A phenylalanine on a helix near the C-terminus of the pilotin OutS, from Dickeya dadantii, is the most distinctive residue of the site examined here. OutS is the target, and the binder is an antibody Fv. All structures and changes in binding described below come from computation, not from experiment.

Target sequence: CQTPAPVKNTASRSAASVPANEQISQLASLVAASKYLRVQCERSDLPDDGTILKTAVNVAVQKGWDTGRYQSLPQLSENLYQGLLKDGTPKATQCSSFNRTMTPFLDAMRTVR

Starting design: VH: QVQLQESGPGLVKPSETLSLTCTVSGFSVQLSRWHWVRQAPGKGLEWLGVINMFGEATYNTPFTSRLTISVDTSKNQFSLKLSSVTAADTAVYYCAREIGSSLGHWGQGTLVTVSS VL: EIVLTQSPDFQSVTPKEKVTITCRASQSVSNYLHWYQQKPDQSPKLLIKHASTLESGIPSRFSGSGSGTDFTLTINSLEAEDAATYYCQQSNSLPFTFGQGTKLEIK

Structure prediction before any mutation:
């Protein structure tokens, strides 16, 4: 279930539609990780929560998803962020991981008005 | 505190599909990249593939036509399906969590034997 | 695909001696080179990340060095529990790849 695959040429297969609850889960993790980068990793170049959420919605629109069902996205995102704060992974390690893996979403934020 | 545990059948017949699940506790499966690695008896480590936070999987080249990696967020699990197996697919299968580009957490491994 | 070649494949060593294992990449992996220890019937265990950073809980007798294509794992004053197979692994690009392994045995 996917829209455009990563650059990996033949490894990924786009699939049938993603159920709405999985769409929201994927977007919430991106929002939570972005907030973690801004607040916990001190990435002050990253925008506020509202812009991060708008970016997630824009990504969903680009994937052709129906965003009218995303009322729970902000709360789920916050729940996941709070879960990251309680996770035992050292902050420096988590920051390094998110800085490397979140680049496509962070790039998308630069185009949000 | 993060724990990974592989589960699935230990014996699979040739030409059938090998199906394994990694259950994750202590961390949300949505918030890392998750890998499958295998090791044939007496051999080295072979990377199979990864699924990222976007739900997108990338597979090692020999496996692109046979391997599917997926996530079930409701169960906090990710899974591997390898179709059309042969004796060459007999191995210990490990799931692993990527942390800062390295594989910092590993499951204990599960042996899968492909035999009639 | 980035090929990692370890040397030696096998080494039998006396306790308290210094052991050096090398890993050469077919193209630059920057510092995205990691070292793992695997004892018989156990999962791999991360020792060194990003070429030279010691993982928490790993004894200080282990160290790593190098960047680009040439990397070294060093065990200063080998102990009996260090008998294991050691793997390097690169994460600079997908697919991730492992070296073929170096088996250390105690004399």
């Amino acid at each position: 279930c996917q829209t455009p695959a990563p650059v990996k040429n033949t490894a990924s297969r786009s699939a049938a539609s993603v159920p709405a609850n999985e769409q929201i889960s994927q977007l919430a993790s991106l929002v939570a990780a972005s907030k973690y980068l801004r607040v916990q990793c001190e990435r002050s170049d990253l925008p506020d929560d509202g812009t991060i959420l708008k970016t997630a919605v824009n990504v969903a629109v680009q994937k052709g998803w129906d965003t009218g069902r995303y009322q729970s996205l902000p709360q789920l995102s916050e729940n996941l962020y709070q879960g990251l704060l309680k996770d035992g992974t050292p902050k420096a390690t988590q920051c390094s991981s998110f800085n490397r893996t979140m680049t496509p979403f962070l790039d998308a934020m630069r185009t949000v008005r | 505190q993060v724990q990974l545990q592989e589960s699935g059948p230990g014996l699979v017949k040739p030409s059938e599909t090998l199906s394994l699940t990694c259950t994750v506790s202590g961390f949300s499966v949505q918030l890392s990249r998750w890998h499958w690695v295998r090791q044939a008896p007496g051999k080295g480590l072979e990377w199979l593939g990864v699924i990222n936070m976007f739900g997108e999987a990338t597979y090692n080249t020999p496996f692109t036509s046979r391997l599917t990696i997926s996530v079930d967020t409701s169960k906090n699990q990710f899974s591997l399906k390898l179709s059309s197996v042969t004796a060459a697919d007999t191995a210990v299968y490990y799931c692993a969590r990527e942390i800062g580009s390295s594989l910092g957490h590993w499951g204990q491994g599960t042996l899968v034997t492909v035999s009639s | 695909e980035i090929v990692l070649t370890q040397s030696p494949d096998f080494q039998s060593v006396t306790p308290k001696e210094k052991v050096t294992i090398t890993c050469r990449a077919s193209q630059s992996v920057s510092n995205y080179l990691h070292w793992y220890q695997q004892k018989p019937d156990q999962s791999p265990k991360l020792l060194i990340k990003h070429a030279s950073t010691l993982e928490s809980g790993i004894p200080s007798r282990f160290s790593g060095s190098g960047s680009g294509t040439d990397f070294t794992l060093t065990i200063n004053s080998l102990e009996a529990e260090d008998a294991a197979t050691y793997y390097c692994q690169q994460s600079n690009s997908l697919p991730f790849t492992f070296g073929q392994g170096t088996k250390l045995e105690i004399k």

Residues are numbered sequentially along each chain, not by an antibody numbering scheme. The starting design cannot be placed reliably on the target, so its residues have no assignable contacts.

Step 1 combines Phe27Trp, Tyr59Ile and Gly100Ile, one in each heavy-chain CDR. Together they are predicted to weaken binding relative to the starting design. The variant has no dependable pose either, so contacts offer no explanation.

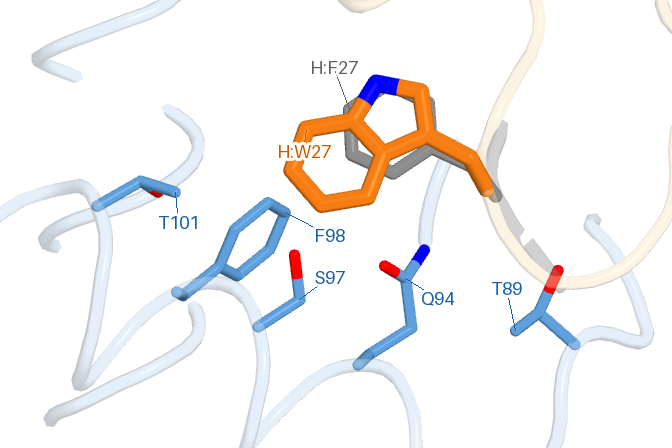
Heavy-chain Phe27Trp near target Gln94, Ser97 and Phe98, with the old binder overlaid on the new pose, the old side chain gray, the new one orange and target residues blue. The close-ups each come from a single predicted structure, whose polar contacts are dashed; the discussion ignores those that don't recur across predictions.

Step 2 makes heavy-chain Phe54Val and Ala57Val in CDR-H2 and Glu98His in CDR-H3. Binding is predicted to weaken. An aromatic ring and a negative charge disappear together, and with the pose unresolved neither loss can be singled out.

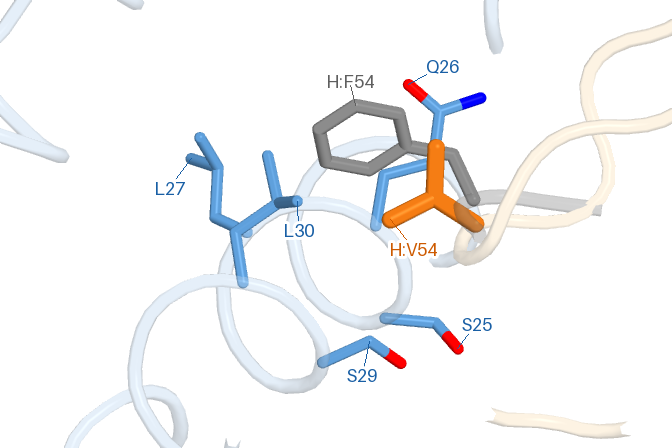
Heavy-chain Phe54Val, overlaid on the new pose, near target Gln26, Ser29 and Leu30.

Step 3 introduces heavy-chain Val29Ile and Gln30Asn in CDR-H1, with Thr58Asn in CDR-H2. Predicted binding is essentially unchanged, and the starting design is retained. Each substitution preserves the apolar or polar character of its position, and placement remains uncertain.

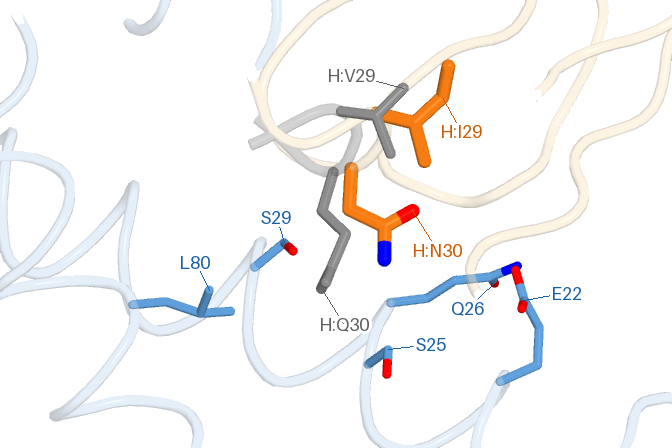
Heavy-chain Gln30Asn and Val29Ile near target Ser25, Ser29 and Leu80.

Step 4 pairs heavy-chain Gly55Asn in CDR-H2 with light-chain Tyr32Asp in CDR-L1. The pair is predicted to weaken binding. Losing either a flexible glycine or an aromatic surface could be responsible, but there is no reliable pose to distinguish them.

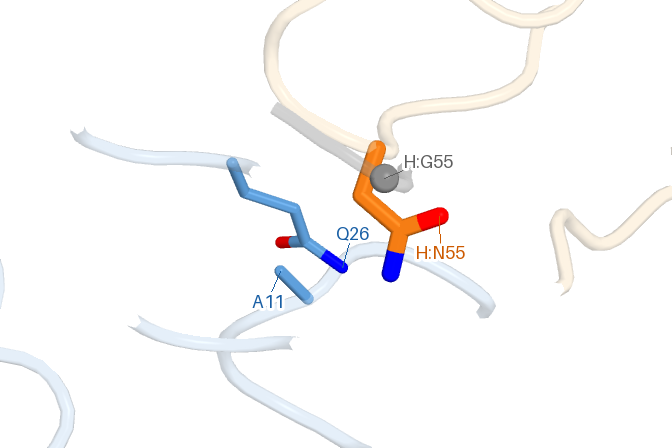
Heavy-chain Gly55Asn near target Ala11 and Gln26.

Step 5 makes heavy-chain Ile99Thr alone, putting a smaller, polar side chain in CDR-H3. It has no appreciable effect on predicted binding and is not kept. The pose is still undefined.

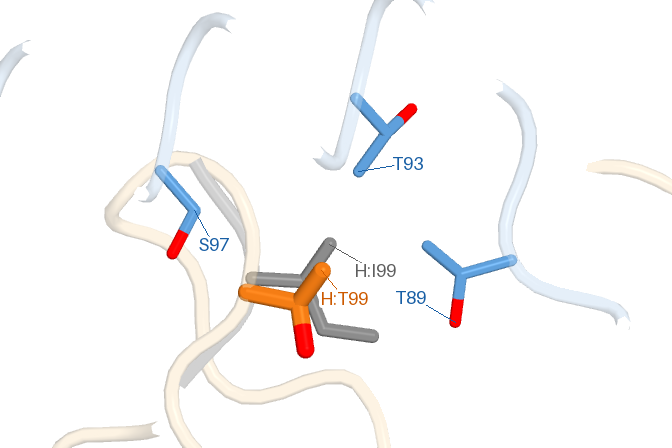
Heavy-chain Ile99Thr near target Thr89, Thr93 and Ser97.

Step 6 is the single substitution heavy-chain Gly55Thr. It is predicted to weaken binding, with no trustworthy contacts to examine. Both variants lacking this glycine fare poorly, which suggests that CDR-H2 may need a backbone conformation that glycine adopts more easily than other residues.

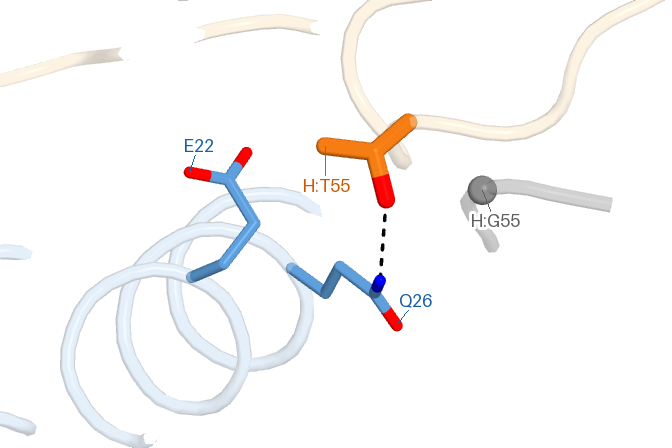
Heavy-chain Gly55Thr near target Glu22 and Gln26.

Step 7 brings together heavy-chain Gln30Asn, Phe54Glu and Ile99Ala. The prediction is weaker binding, again without a settled pose. As in step 2, the ring of heavy-chain Phe54 is removed, although the accompanying substitutions obscure its role.

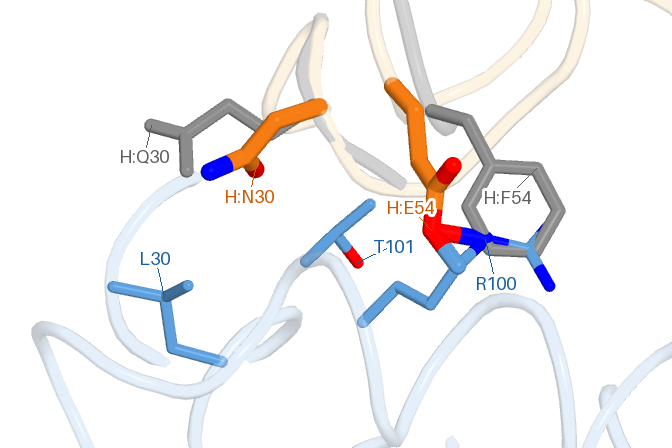
Heavy-chain Phe54Glu and Gln30Asn, overlaid on the new pose, with target Leu30, Arg100 and Thr101.

Step 8 removes a methyl group from CDR-H2 through heavy-chain Thr58Ser. This is predicted to weaken binding, for reasons the uncertain structure does not reveal. The starting design remains the best design so far.

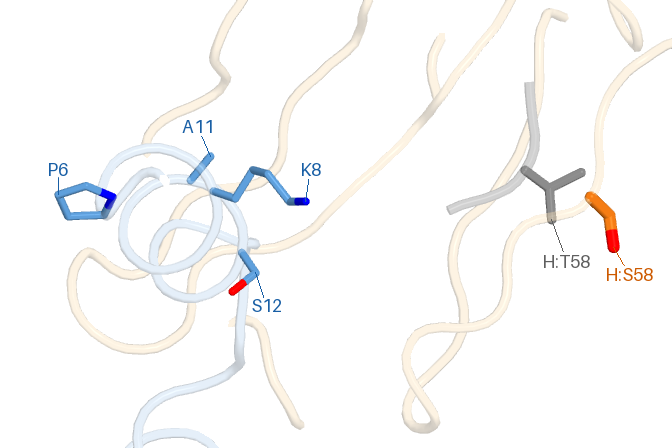
Heavy-chain Thr58Ser near target Pro6, Lys8, Ala11 and Ser12.

Step 9 changes adjacent CDR-H1 residues with heavy-chain Gln30Asn and Leu31Phe. The pair is predicted to strengthen binding and is carried forward. The Fv now adopts a defined pose, in which heavy-chain Asn30 hydrogen-bonds to target Ser25 and Ser29 and rests against the latter. Heavy-chain Phe31 lies among target Ser29, Ala32, Leu80, Leu84 and Phe98, the phenylalanine noted at the outset. A short amide plausibly suits the serine hydroxyls, and an aromatic ring the largely apolar patch beside them. Gln30Asn brings no gain in the combinations of steps 3 and 7, but this step does not isolate either partner.

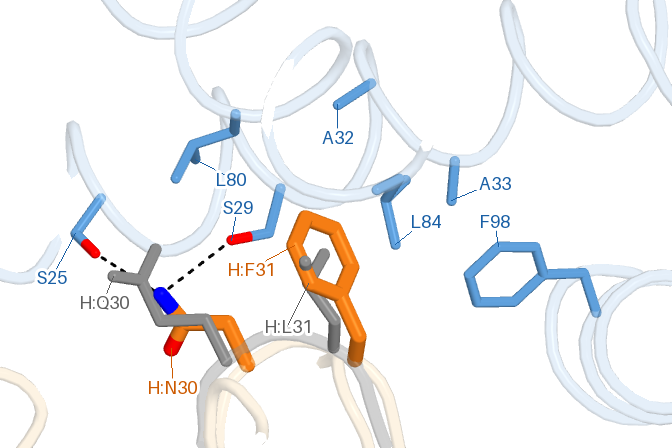
Heavy-chain Leu31Phe and Gln30Asn with target Ser25, Ser29, Leu80, Leu84 and Phe98.

Step 10 adds heavy-chain Ser28Thr, Met53Leu and Ile99Thr. Beforehand, the serine has no persistent contact, the methionine in CDR-H2 touches target Leu30, Phe98 and Met102, and the isoleucine touches target Thr93. Binding is predicted to strengthen, and all three substitutions enter the best design so far. Heavy-chain Leu53 keeps target Phe98 and Met102, while heavy-chain Thr28 and Thr99 behave like the residues they replace. Elsewhere, heavy-chain Asn30 trades its hydrogen bond to target Ser29 for one to the backbone of target Ser25, and heavy-chain Thr73 in the framework also bonds to that serine. The gain may reflect better seating against this helix, though no single substitution can be credited.

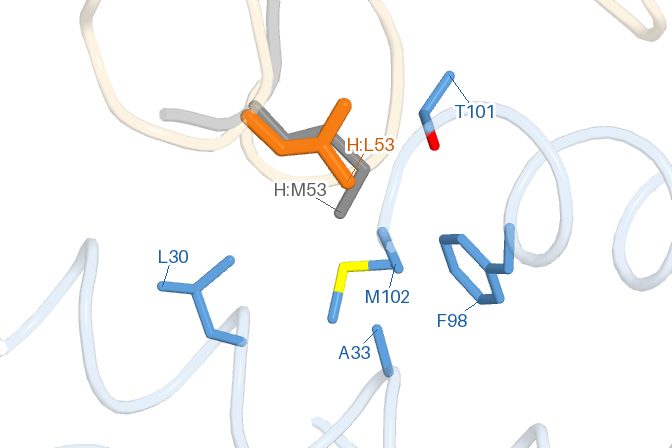
Heavy-chain Met53Leu with target Leu30, Phe98 and Met102.

Step 11 combines heavy-chain Ser101Asp, at a CDR-H3 residue lying against target Arg100, with light-chain Leu94Lys, at a CDR-L3 residue with no lasting contact. These are predicted to weaken binding greatly, and the defined pose is lost. An aspartate beside an arginine looks complementary, but any such benefit is either unrealized or outweighed by the light-chain change.

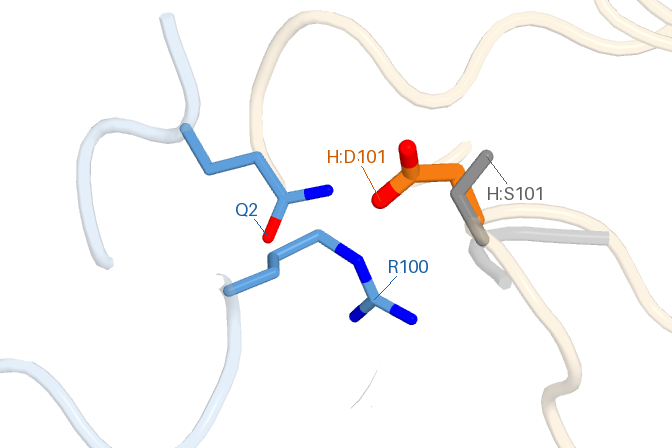
Heavy-chain Ser101Asp with target Gln2 and Arg100.

Step 12 makes heavy-chain Glu56Phe and Glu98Arg. The first glutamate only grazes target Lys63, while the second forms a salt bridge with target Arg100. Predicted binding weakens sharply, and the Fv can no longer be placed with confidence. Turning an attraction to target Arg100 into a repulsion is a likely cause, although removing the acid near target Lys63 may contribute.

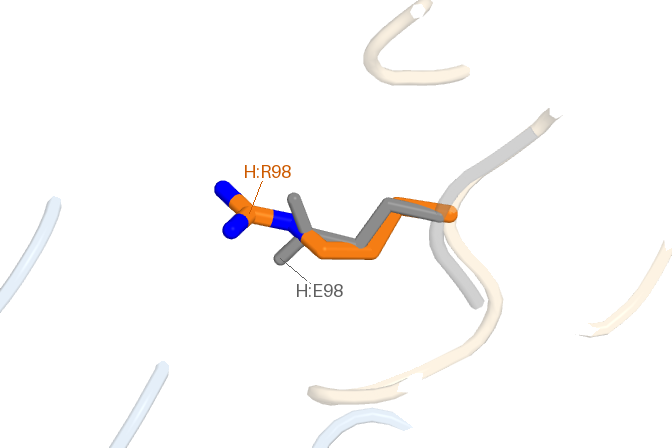
Heavy-chain Glu98Arg, overlaid on the new pose, with no target residue near enough to draw.

Step 13 is the reversion heavy-chain Asn30Gln. The asparagine bonds to both the side chain and the backbone of target Ser25 and touches target Ser29. Lengthening it by one methylene is predicted to weaken binding. Glutamine keeps the other contacts but loses the backbone bond, and the pose shifts. CDR-H2 picks up target Thr3, Pro4 and Arg13, while heavy-chain Phe31, Leu53 and Thr99 lose target Ala33, Met102 and Thr93, respectively. This isolates a preference for asparagine, probably because its shorter reach lets the neighboring side chains stay seated.

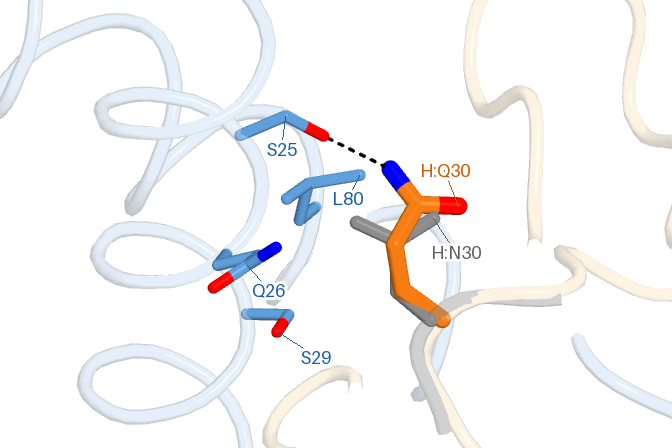
Heavy-chain Asn30Gln with target Ser25, Gln26, Ser29 and Leu80.

Step 14 introduces heavy-chain Phe31Met, Arg97Asn and Glu98Trp. The phenylalanine covers the apolar patch around target Phe98, the arginine in CDR-H3 hydrogen-bonds to target Thr89, and the glutamate pairs with target Arg100. The set is predicted to weaken binding severely and leaves no reliable pose. It shares the removal of the salt bridge with step 12, but any of the three substitutions could contribute.

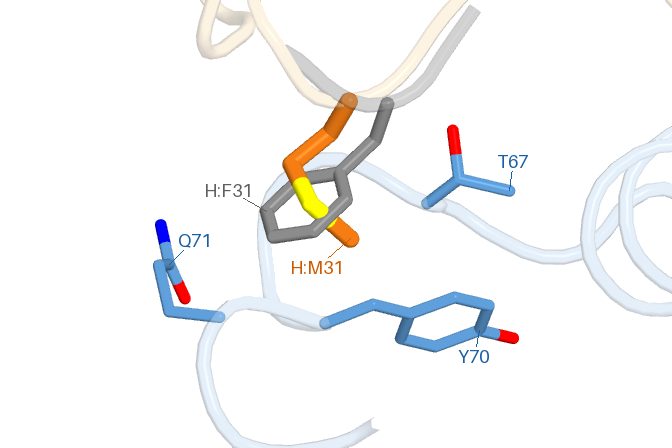
Heavy-chain Phe31Met, overlaid on the new pose, near target Thr67, Tyr70 and Gln71.

Step 15 makes heavy-chain Tyr59Gln at a CDR-H2 position with no consistent target contact. Predicted binding stays about level, and the substitution is not adopted. Glutamine likewise finds no partner, and heavy-chain Thr99 slips away from target Thr93 at no evident cost.

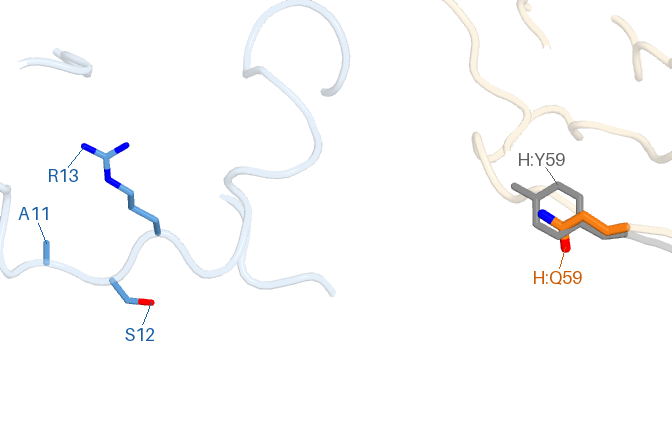
Heavy-chain Tyr59Gln near target Ala11, Ser12 and Arg13.

Step 16 makes light-chain Leu94Gln, also at a position with no consistent target contact. It is predicted to weaken binding greatly, and the pose becomes indeterminate. Contacts do not explain this. Since lysine here accompanies a similar loss in step 11, the leucine may support the antibody's own loop arrangement in a way that polar side chains cannot.

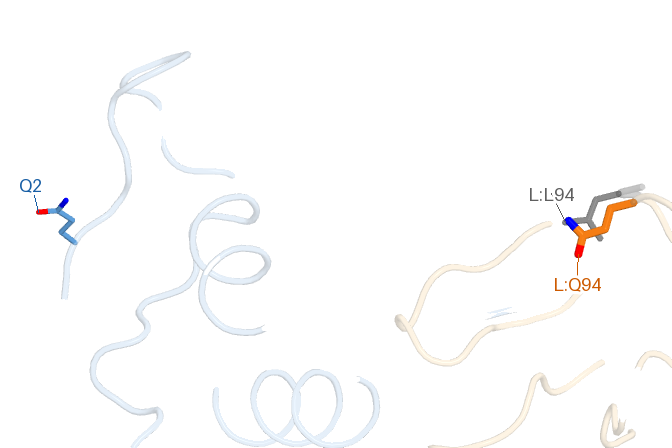
Light-chain Leu94Gln near target Gln2.

Step 17 is heavy-chain Asn52Asp, at a CDR-H2 residue that does not steadily touch the target. The substitution is predicted to strengthen binding and joins the best design so far. Aspartate makes no stable contact either, so the cause is unclear. An effect on loop conformation or local electrostatics is possible.

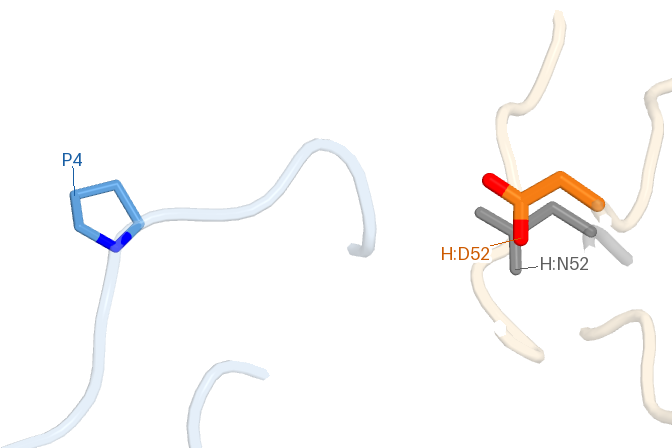
Heavy-chain Asn52Asp near target Pro4.

Step 18 pairs heavy-chain Leu53Ile with Ala57Asn. The leucine sits against target Phe98 and Met102, and the alanine brushes target Val7. A large weakening of binding is predicted. In a shifted pose, isoleucine keeps target Met102 but exchanges Phe98 for Thr101, and asparagine just reaches target Arg13. Heavy-chain Tyr59 and Thr73 gain packing against target Arg13 and Ser25, respectively, while heavy-chain Gly100 loses its backbone hydrogen bond to target Ser97. Unlike methionine and leucine, isoleucine branches next to the backbone and may reach target Phe98 less easily, though Ala57Asn could also be responsible.

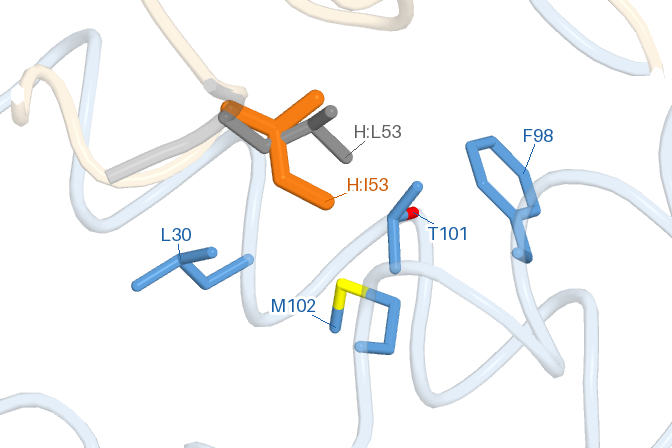
Heavy-chain Leu53Ile with target Leu30, Phe98, Thr101 and Met102.

Step 19 combines heavy-chain Phe31Leu, Thr99Ile and Ser102Pro. The phenylalanine contacts target Ser29, Ala32, Ala33, Leu80, Leu84 and Phe98, the threonine skims target Thr93 and Ser97, and the serine in CDR-H3 has no regular partner. Binding is predicted to remain about the same, so the set is not kept. Leucine retains only target Ser29, Leu84 and Phe98, and heavy-chain Asn30 loses its hold on target Ser25 and Ser29. Meanwhile heavy-chain Phe27, Thr28, Ile51 and Ile99 settle against target Leu84, Leu80, Ala11 and Thr93, respectively. This redistributed packing may offset the losses.

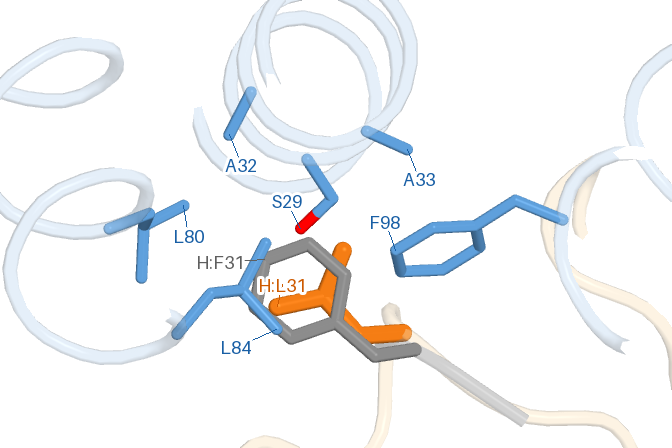
Heavy-chain Phe31Leu with target Ser29, Ala32, Ala33, Leu80, Leu84 and Phe98.

The best design overall is that of step 17, which carries heavy-chain Ser28Thr, Gln30Asn, Leu31Phe, Asn52Asp, Met53Leu and Ile99Thr with an unchanged light chain. It is predicted to bind far more strongly than the starting design, and its interface is modelled with moderate confidence.

Final design: VH: QVQLQESGPGLVKPSETLSLTCTVSGFTVNFSRWHWVRQAPGKGLEWLGVIDLFGEATYNTPFTSRLTISVDTSKNQFSLKLSSVTAADTAVYYCARETGSSLGHWGQGTLVTVSS VL: EIVLTQSPDFQSVTPKEKVTITCRASQSVSNYLHWYQQKPDQSPKLLIKHASTLESGIPSRFSGSGSGTDFTLTINSLEAEDAATYYCQQSNSLPFTFGQGTKLEIK

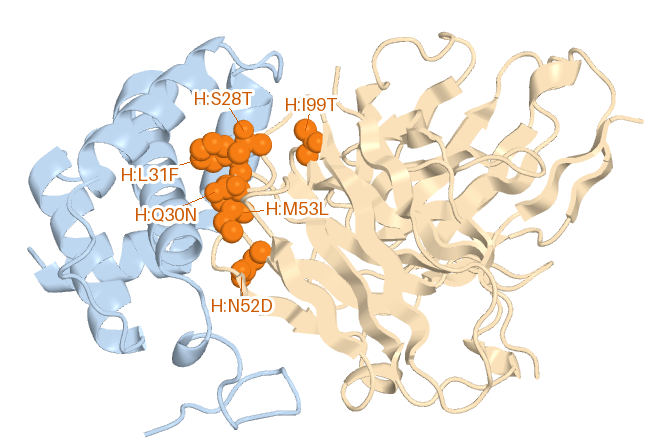
The final complex, with the target pale blue, the binder pale orange and side chains that differ from the start as orange spheres.

Against OutS, the predictions favor a heavy chain that covers the apolar surface around target Phe98. Heavy-chain Phe31 occupies the side toward target Leu80 and Leu84, although leucine is tolerated there in one combination. Heavy-chain Leu53 meets target Phe98 and Met102, and heavy-chain Phe54 extends the cover to target Leu30, Pro104 and Phe105.

Around this surface, they favor polar side chains of matching length and charge. Heavy-chain position 30 prefers asparagine to glutamine for bonding to target Ser25, alongside framework Thr73, which bonds to target Glu22 and Ser25. Heavy-chain Glu98 and Glu56 form salt bridges with target Arg100 and Lys63, heavy-chain Arg97 bonds to target Thr89, and the backbone of heavy-chain Gly100 bonds to target Ser97 and Arg100. Heavy-chain Asp52 and light-chain Leu94 are favored even without steady target contacts.

The clearest changes to avoid are a polar residue at light-chain position 94 and a longer amide at heavy-chain position 30. In the starting design, replacing heavy-chain Gly55 or trimming Thr58 to serine is also disfavored. Evidence from combined substitutions, and therefore less certain, argues against removing heavy-chain Glu98 or Phe54 and against isoleucine at heavy-chain position 53.